# A nanobody against a bacterial MmcQ/YjbR family DNA-binding protein

Target sequence: MDGGLTSYDFRKSLPHLALSFPDATEQPHFEITSFRVGKKIFATLNADHNRATLLLPLLQQDAIVSLNPEAFSPVPNKWGTHGWTHVDLKQVKKGLLTDALEVAYTAVAPKKPTSATKSSKPTKSKAGRKS

Starting nanobody (the binder), numbered sequentially: QVQLVESGGGSVQAGGSLRLSCAASGSISSILIVGWFRQAPGKEREGVAALSKSSGYKYYADSVKGRFTVSLDNAKNTVYLQMNSLKPEDTALYYCAAISRVPGDGGDPRIYAYWGQGTQVTVSA

This is the structural model for those sequences.
């Protein structure tokens, strides 16, 4: 009851959310659709199984999965250890899905140079991609 | 620069209560997700409680459900962990983490994970 739409709506609303990001495109292939910036996939949708996957940086994956394991879990193979994360669309809340999708998109989107040039924290942060 | 500043740790007898605070400072445009983790000596880190700012959804580990409450003061960008009915098994280093947007120099949004240094909670029998 977190103010989000039902999980059924996410099969329809997830493509809208993913494609709202700059330069995002979709590539449908049967029951799986990928969402990309150029050649880089940041999300997929398997509508028939009410499941999405998101490519999350490892520190953000760790935090999101640990903080909401009911809806988020690493893909159970080497892809999960590289950041691919299952999302159960029947369990996830809209705000959490939107947050996680933004994390995934932001991680693969082209970056402008920043004056900081390093964005990693000294502890468990790994968000410091330069580009 | 974003910093997470924790406070409220200390020693308490079993059955007691403590309230932890985690305040975010620096150039932060918005918190997306914030939560509390703990790590006892010789154990792996575990998530304790979390909150999504946009949805208000709260998660609690089974071991603390019904005893701990996470809340957010939006005006202060401060998250709290109220810990009641404390047990010796709750003894750990507690630290907060946040996933937050920050402004990039070129105008691009950045999203980073931030971690505090932690505050010790010790519960004696």

Every structure and binding outcome here comes from a computed prediction, not a measurement.

## CDR3 and other binder loops

Design 1 makes three CDR3 mutations: p.Gly106Tyr, p.Asp108Glu and p.Tyr112Asn. The old residues only graze the target, respectively at Pro113, the Pro110–Lys112 stretch and Gln60. How does it compare with the start?

Prediction: Binding is improved, and this becomes the baseline. Tyr106 lies against target Lys112 and Glu108 against target Lys111, while Asn112 remains peripheral. Aromatic and acidic side chains both suit lysine, so either contact may help.

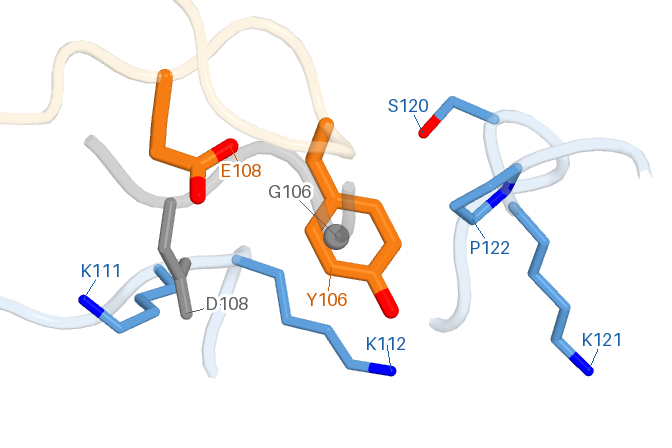
The p.Gly106Tyr and p.Asp108Glu mutations near target Lys111 and Lys112, with old side chains gray, new ones orange and target residues blue. In every panel, a dashed line is a polar contact in that particular model; the text counts only contacts that most of the models share.

Design 2 combines p.Tyr106Gln with p.Ile111Arg. Tyr106 meets target Lys112, while Ile111 touches target Glu102, Val103 and Thr106 and makes a backbone hydrogen bond to Gln60. What follows?

Prediction: It binds worse than the baseline. Neither new residue keeps a stable contact, and the binder shifts, losing other CDR3 contacts as Asn112 gains some. Polar replacements probably fit these packing sites poorly.

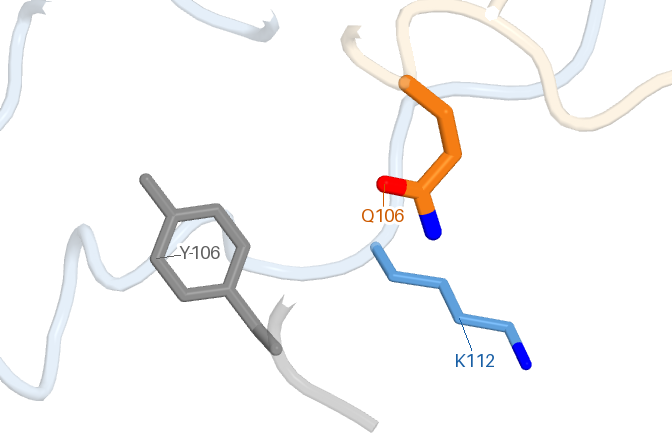
The p.Tyr106Gln site with target Lys112.

Design 3 carries p.Gly35Phe in CDR1, p.Ser52Asn in CDR2 and p.Ala113Tyr. Gly35 skims target Leu67, Ser52 hydrogen-bonds to target Asp99, and Ala113 rests on target Leu59 and Gln60. How does it fare?

Prediction: Binding is greatly reduced, with no reliable bound arrangement. All three side chains grow, so crowding is plausible, though the cause cannot be pinned down.

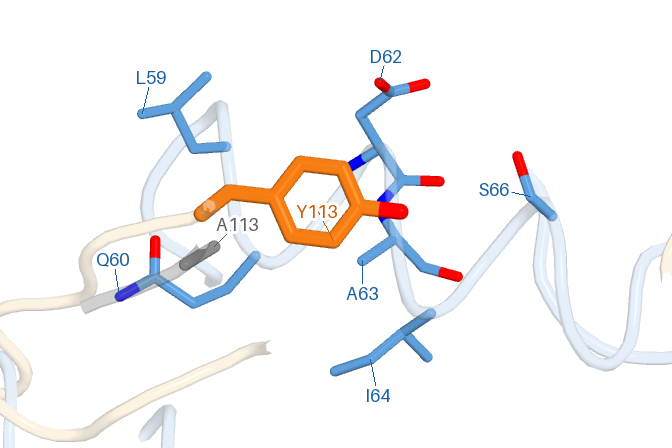
The p.Ala113Tyr site with target Leu59, Gln60 and Ala63.

Design 4 introduces p.Glu108Phe and p.Asn112Phe. Glu108 lies against target Lys111, and Asn112 brushes target Gln60. What do two phenylalanines do here?

Prediction: The pair is strongly deleterious, leaving the binder's placement uncertain. Losing an acid beside the target's lysines may matter, especially as position 112 holds an aromatic ring in the starting design.

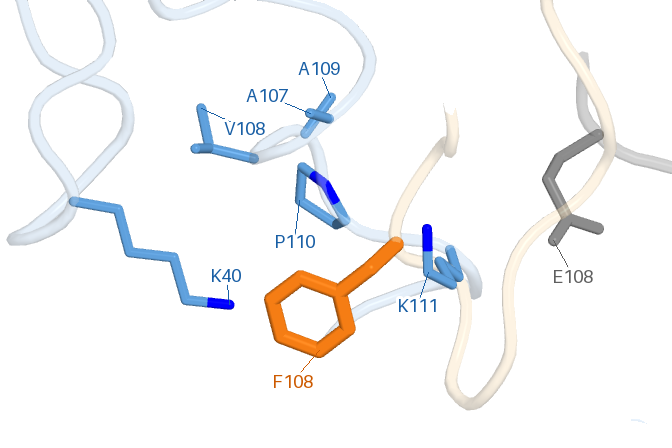
The p.Glu108Phe site with target Lys40, Pro110 and Lys111.

## Along CDR2 and CDR3

Design 5 pairs p.Tyr57Glu in CDR2 with p.Asp105Ser in CDR3. Tyr57 touches target Lys93 and Gly95, whereas Asp105 has no lasting partner. Which way does binding move?

Prediction: The design comes out ahead and becomes the baseline. Glu57 keeps the Lys93 contact and hydrogen-bonds to the backbone of target Gly95, while Ser105 stays free. The new bond and nearby positive charge may outweigh two drawbacks: binder Asp62 nears the like-charged target Glu70, and binder Trp115 leaves target Ala63.

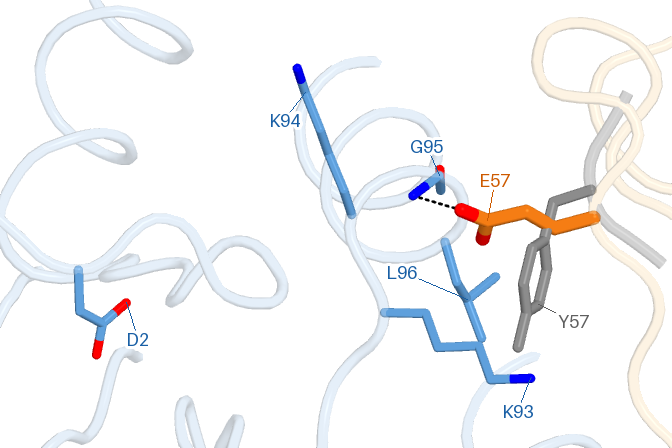
The p.Tyr57Glu site with target Lys93, Lys94 and Gly95.

Design 6 tries p.Ser54Arg and p.Glu108Asp. Ser54, in CDR2, hydrogen-bonds to target Asp99, and Glu108 contacts target Lys111. What is the effect?

Prediction: The mutations diminish binding. Arg54 reaches target Thr98 and forms salt bridges with Asp99 and Glu102, but binder Leu32 loses target Glu102 and Glu57 loses its hydrogen bond. Asp108 only grazes target Lys111. The long arginine may cost its neighbours more than its salt bridges return.

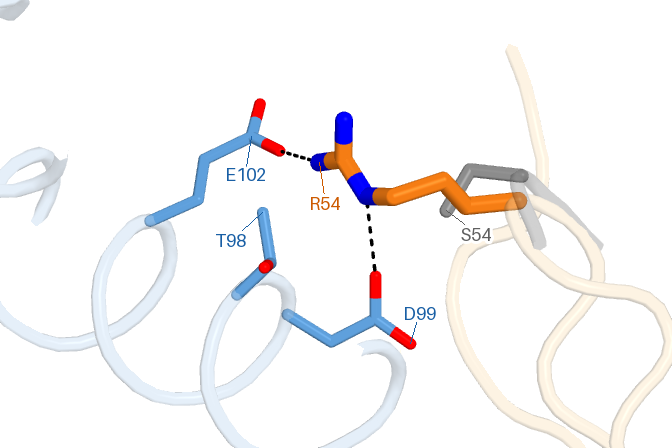
The p.Ser54Arg site with target Thr98, Asp99 and Glu102.

Design 7 joins p.Glu108Asp to p.Ala113Leu. Glu108 sits against target Lys111, and Ala113 against target Leu59 and Gln60. Better or worse?

Prediction: It binds better and is the new baseline. Leu113 nestles against target Leu59, while Asp108 contacts the lysines only lightly. Binder Gly47 gains a backbone hydrogen bond to target Ser66 as a few other contacts rearrange. Leucine meeting leucine is a plausible hydrophobic gain, though its effect is not isolated.

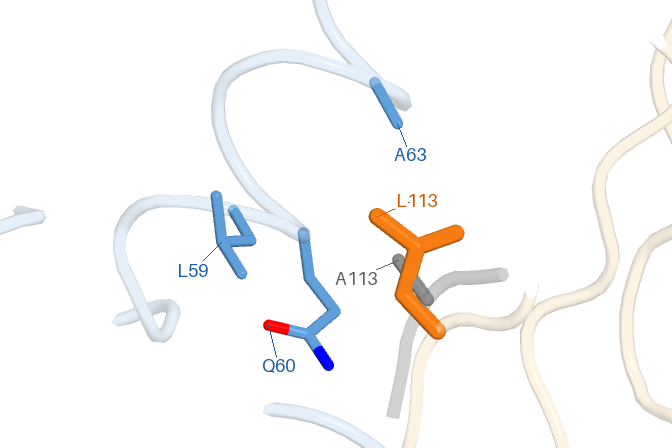
The p.Ala113Leu site with target Leu59, Gln60 and Ala63.

Design 8 brings p.Lys58Ile, p.Gly104Asp and p.Asn112Tyr. Lys58, in CDR2, skims target Lys93, Gly104 has no consistent contact, and Asn112 brushes target Gln60. What happens?

Prediction: Together they boost binding, and all three enter the baseline. Ile58 makes a backbone hydrogen bond to target Lys93, while Asp104 and Tyr112 add no direct contacts. Binder Ile33, Pro109 and Arg110 gain packing with target Ile64, Thr106 and Lys111, respectively. Removing a positive charge beside target Lys93 may let the surfaces settle closer.

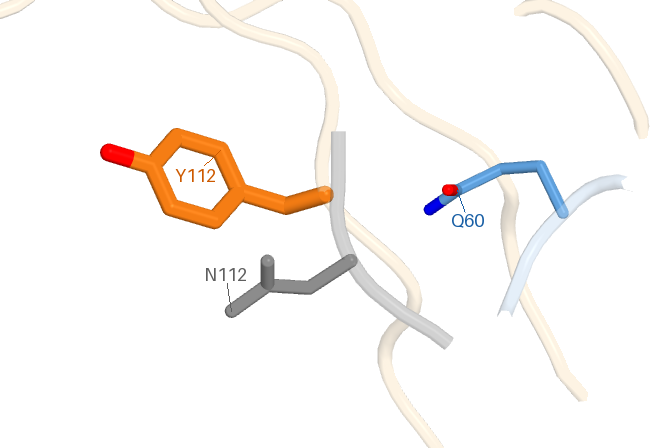
The p.Asn112Tyr site with target Gln60.

## Facing the target's helices

Design 9 combines p.Ile33Leu, p.Ser54Val and p.Tyr59Lys. Ile33, in CDR1, touches target Ile64, Leu96 and Asp99, and Ser54 hydrogen-bonds to that aspartate. Tyr59, in CDR2, covers target Leu67 and Asn68 and hydrogen-bonds to Asn68 and Glu70. What is the result?

Prediction: Binding is sharply reduced, and no dependable complex emerges. Valine lacks serine's hydroxyl, lysine lacks tyrosine's ring, and leucine branches differently from isoleucine. Any of these could contribute.

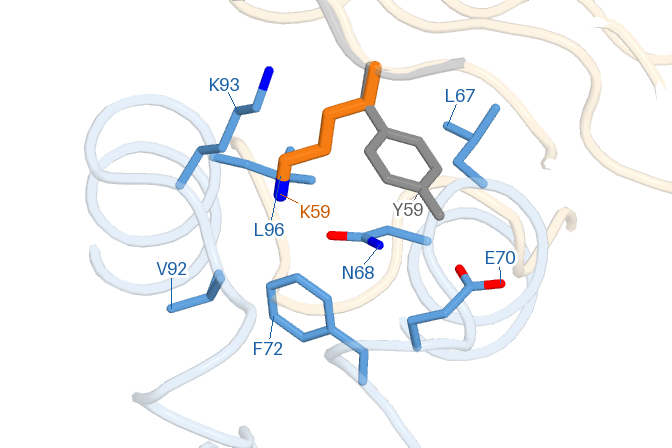
The p.Tyr59Lys site with target Leu67, Asn68 and Glu70.

Design 10 makes p.Ile33Val and p.Pro103Ser. Ile33 lies among target Ile64, Leu96 and Asp99, while Pro103, in CDR3, has no regular contact. How does it compare?

Prediction: It falls far behind, without a trustworthy binding position. Valine may underfill the hydrophobic patch, or losing proline may loosen CDR3.

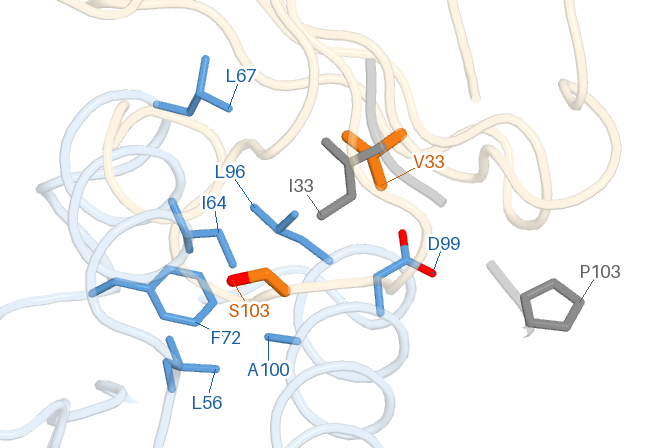
The p.Ile33Val and p.Pro103Ser design, with target Ile64, Leu96 and Asp99.

Design 11 carries p.Ile33Asp, p.Tyr59Leu and p.Tyr106Ile. Ile33 meets target Ile64, Leu96 and Asp99; Tyr59 engages target Leu67, Asn68 and Glu70; Tyr106 rests on target Lys112. What is expected?

Prediction: It binds much worse, and the complex cannot be modelled with confidence. Asp33 would put a negative charge beside hydrophobic residues and another acid, and Leu59 cannot supply tyrosine's side-chain hydrogen bonds.

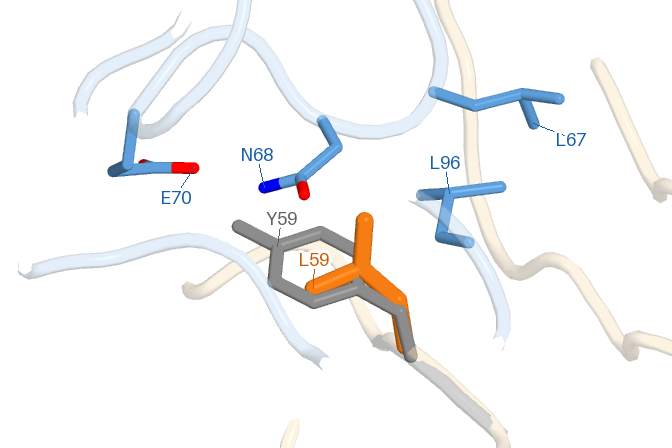
The p.Tyr59Leu site with target Leu67, Asn68 and Glu70.

Design 12 applies p.Ile33Leu, p.Ser52Arg and p.Glu57Tyr. Ile33 contacts target Ile64, Leu96 and Asp99, while Ser52 and Glu57 hydrogen-bond to target Asp99 and the Gly95 backbone, respectively. Where does it land?

Prediction: The set is highly deleterious, giving no credible docking. Arginine complements Asp99 in charge but may be too long for serine's place, and Tyr57 probably gives up the Gly95 bond.

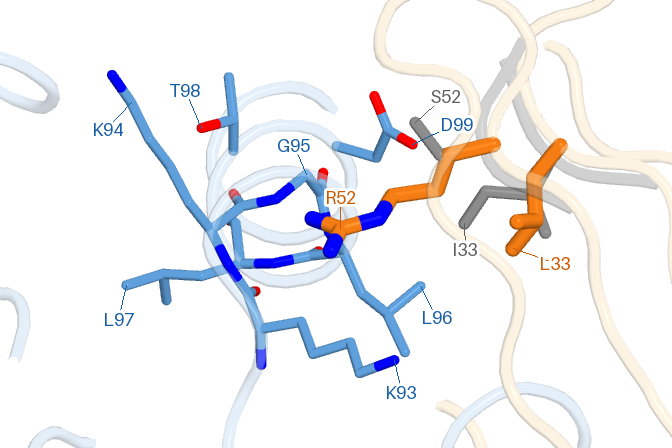
The p.Ile33Leu and p.Ser52Arg mutations with target Gly95, Leu96 and Asp99.

Design 13 changes CDR3 with p.Ile99Val and p.Ile111Glu. Ile99 touches target Gln60 and Ile64, and Ile111 touches target Gln60, Val103 and Thr106. How does binding respond?

Prediction: It is greatly diminished, and the binder's position is unresolved. Valine offers less hydrophobic surface, and glutamate would bring charge to a largely nonpolar contact near target Glu102, both likely costs.

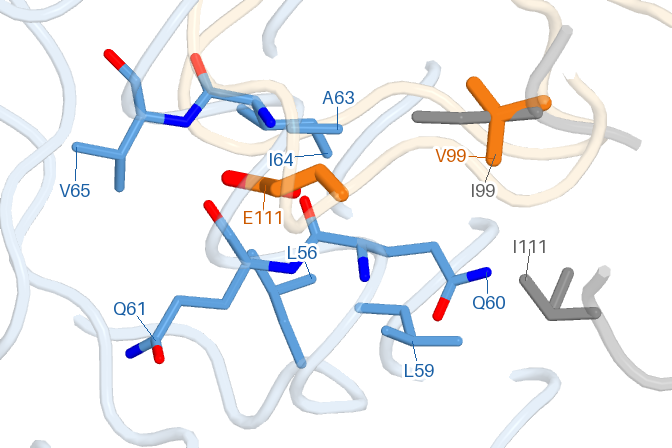
The p.Ile99Val and p.Ile111Glu mutations with target Leu59, Gln60 and Ile64.

Design 14 makes p.Ser52Tyr and p.Ser54Asn. Both serines hydrogen-bond to target Asp99. What does exchanging them do?

Prediction: The design comes out behind. Tyr52 reaches target Leu96, which binder Ile33 loses, and Asn54 merely brushes target Asp99 and Glu102. Both hydrogen bonds disappear, and added contacts in the framework and CDR3 apparently do not compensate.

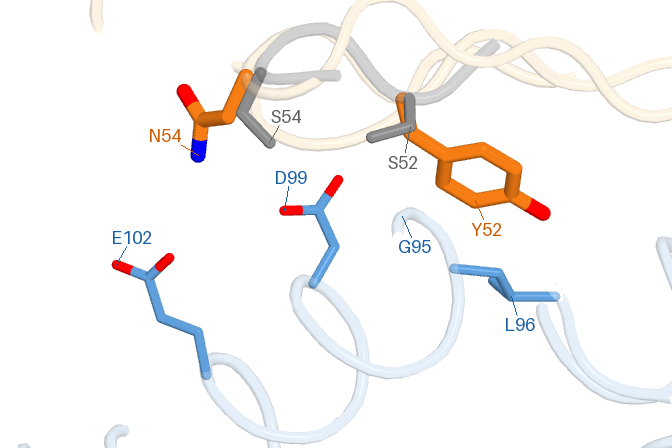
The p.Ser52Tyr and p.Ser54Asn mutations with target Leu96, Asp99 and Glu102.

Design 15 combines p.Leu32Met, p.Tyr59Trp and p.Ile111Leu. Leu32, in CDR1, touches target Glu102; Tyr59 engages target Leu67, Asn68 and Glu70; Ile111 meets target Gln60, Val103 and Thr106. What comes of these chemically similar replacements?

Prediction: Binding is far worse, with no convincing complex. That leaves no contacts to explain the loss, but these sites may depend on exact shape or on Tyr59's hydroxyl.

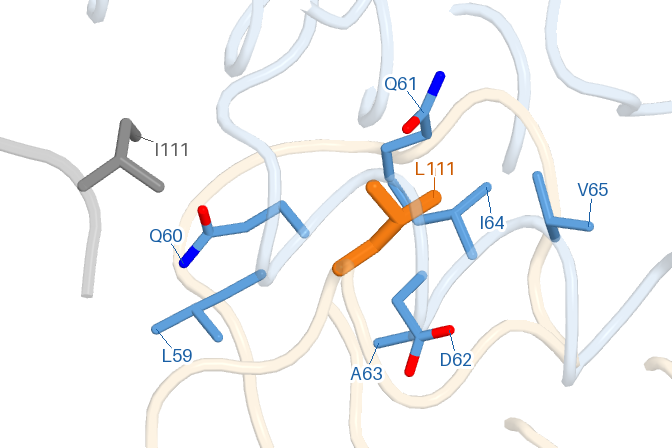
The p.Ile111Leu site with target Leu59, Gln60 and Ile64.

## What this target wants from a binder

The best overall is design 8, predicted to bind far better than the start. It carries p.Tyr57Glu, p.Lys58Ile, p.Gly104Asp, p.Asp105Ser, p.Gly106Tyr and p.Ala113Leu, with positions 108 and 112 back at their original residues.

Final sequence: QVQLVESGGGSVQAGGSLRLSCAASGSISSILIVGWFRQAPGKEREGVAALSKSSGEIYYADSVKGRFTVSLDNAKNTVYLQMNSLKPEDTALYYCAAISRVPDSYGDPRIYLYWGQGTQVTVSA

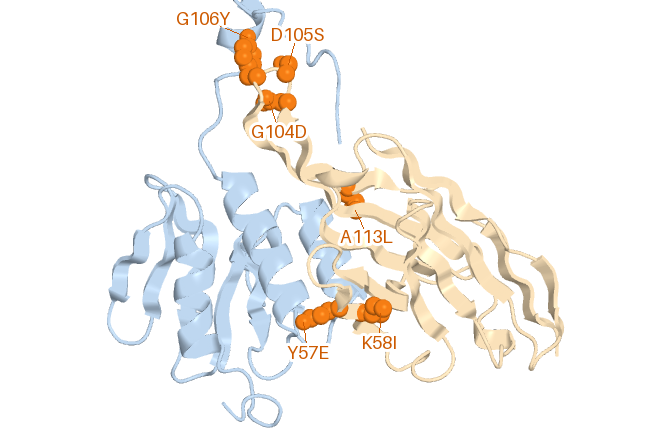
The final complex, with the target pale blue, the binder pale orange and side chains that differ from the start as orange spheres.

The predictions favor close hydrophobic packing on the target's helices: binder Ile33 at target Ile64 and Leu96, Ile99 at Gln60 and Ile64, Ile111 at Val103 and Thr106, and Leu113 at Leu59. Binder Phe37, Ala50 and Tyr59 cover target Leu67, with Tyr59 also hydrogen-bonding to Asn68 and Glu70. Target Asp99 suits the small hydroxyl side chains of binder Ser52 and Ser54, and target Glu102 pairs with binder Arg101.

Near target Lys93 and Gly95, the predictions favor an acid at binder position 57 and an uncharged residue at 58. Target Lys111 and Lys112 suit an acid at binder position 108 and tyrosine at 106.

The changes to avoid are charges at binder positions 33 and 111, larger residues at 52 and 54, and the loss of Tyr59. Even conservative swaps of the interface isoleucines appear only in designs predicted to bind much worse. Because every design changes several residues at once, each of these preferences remains an inference.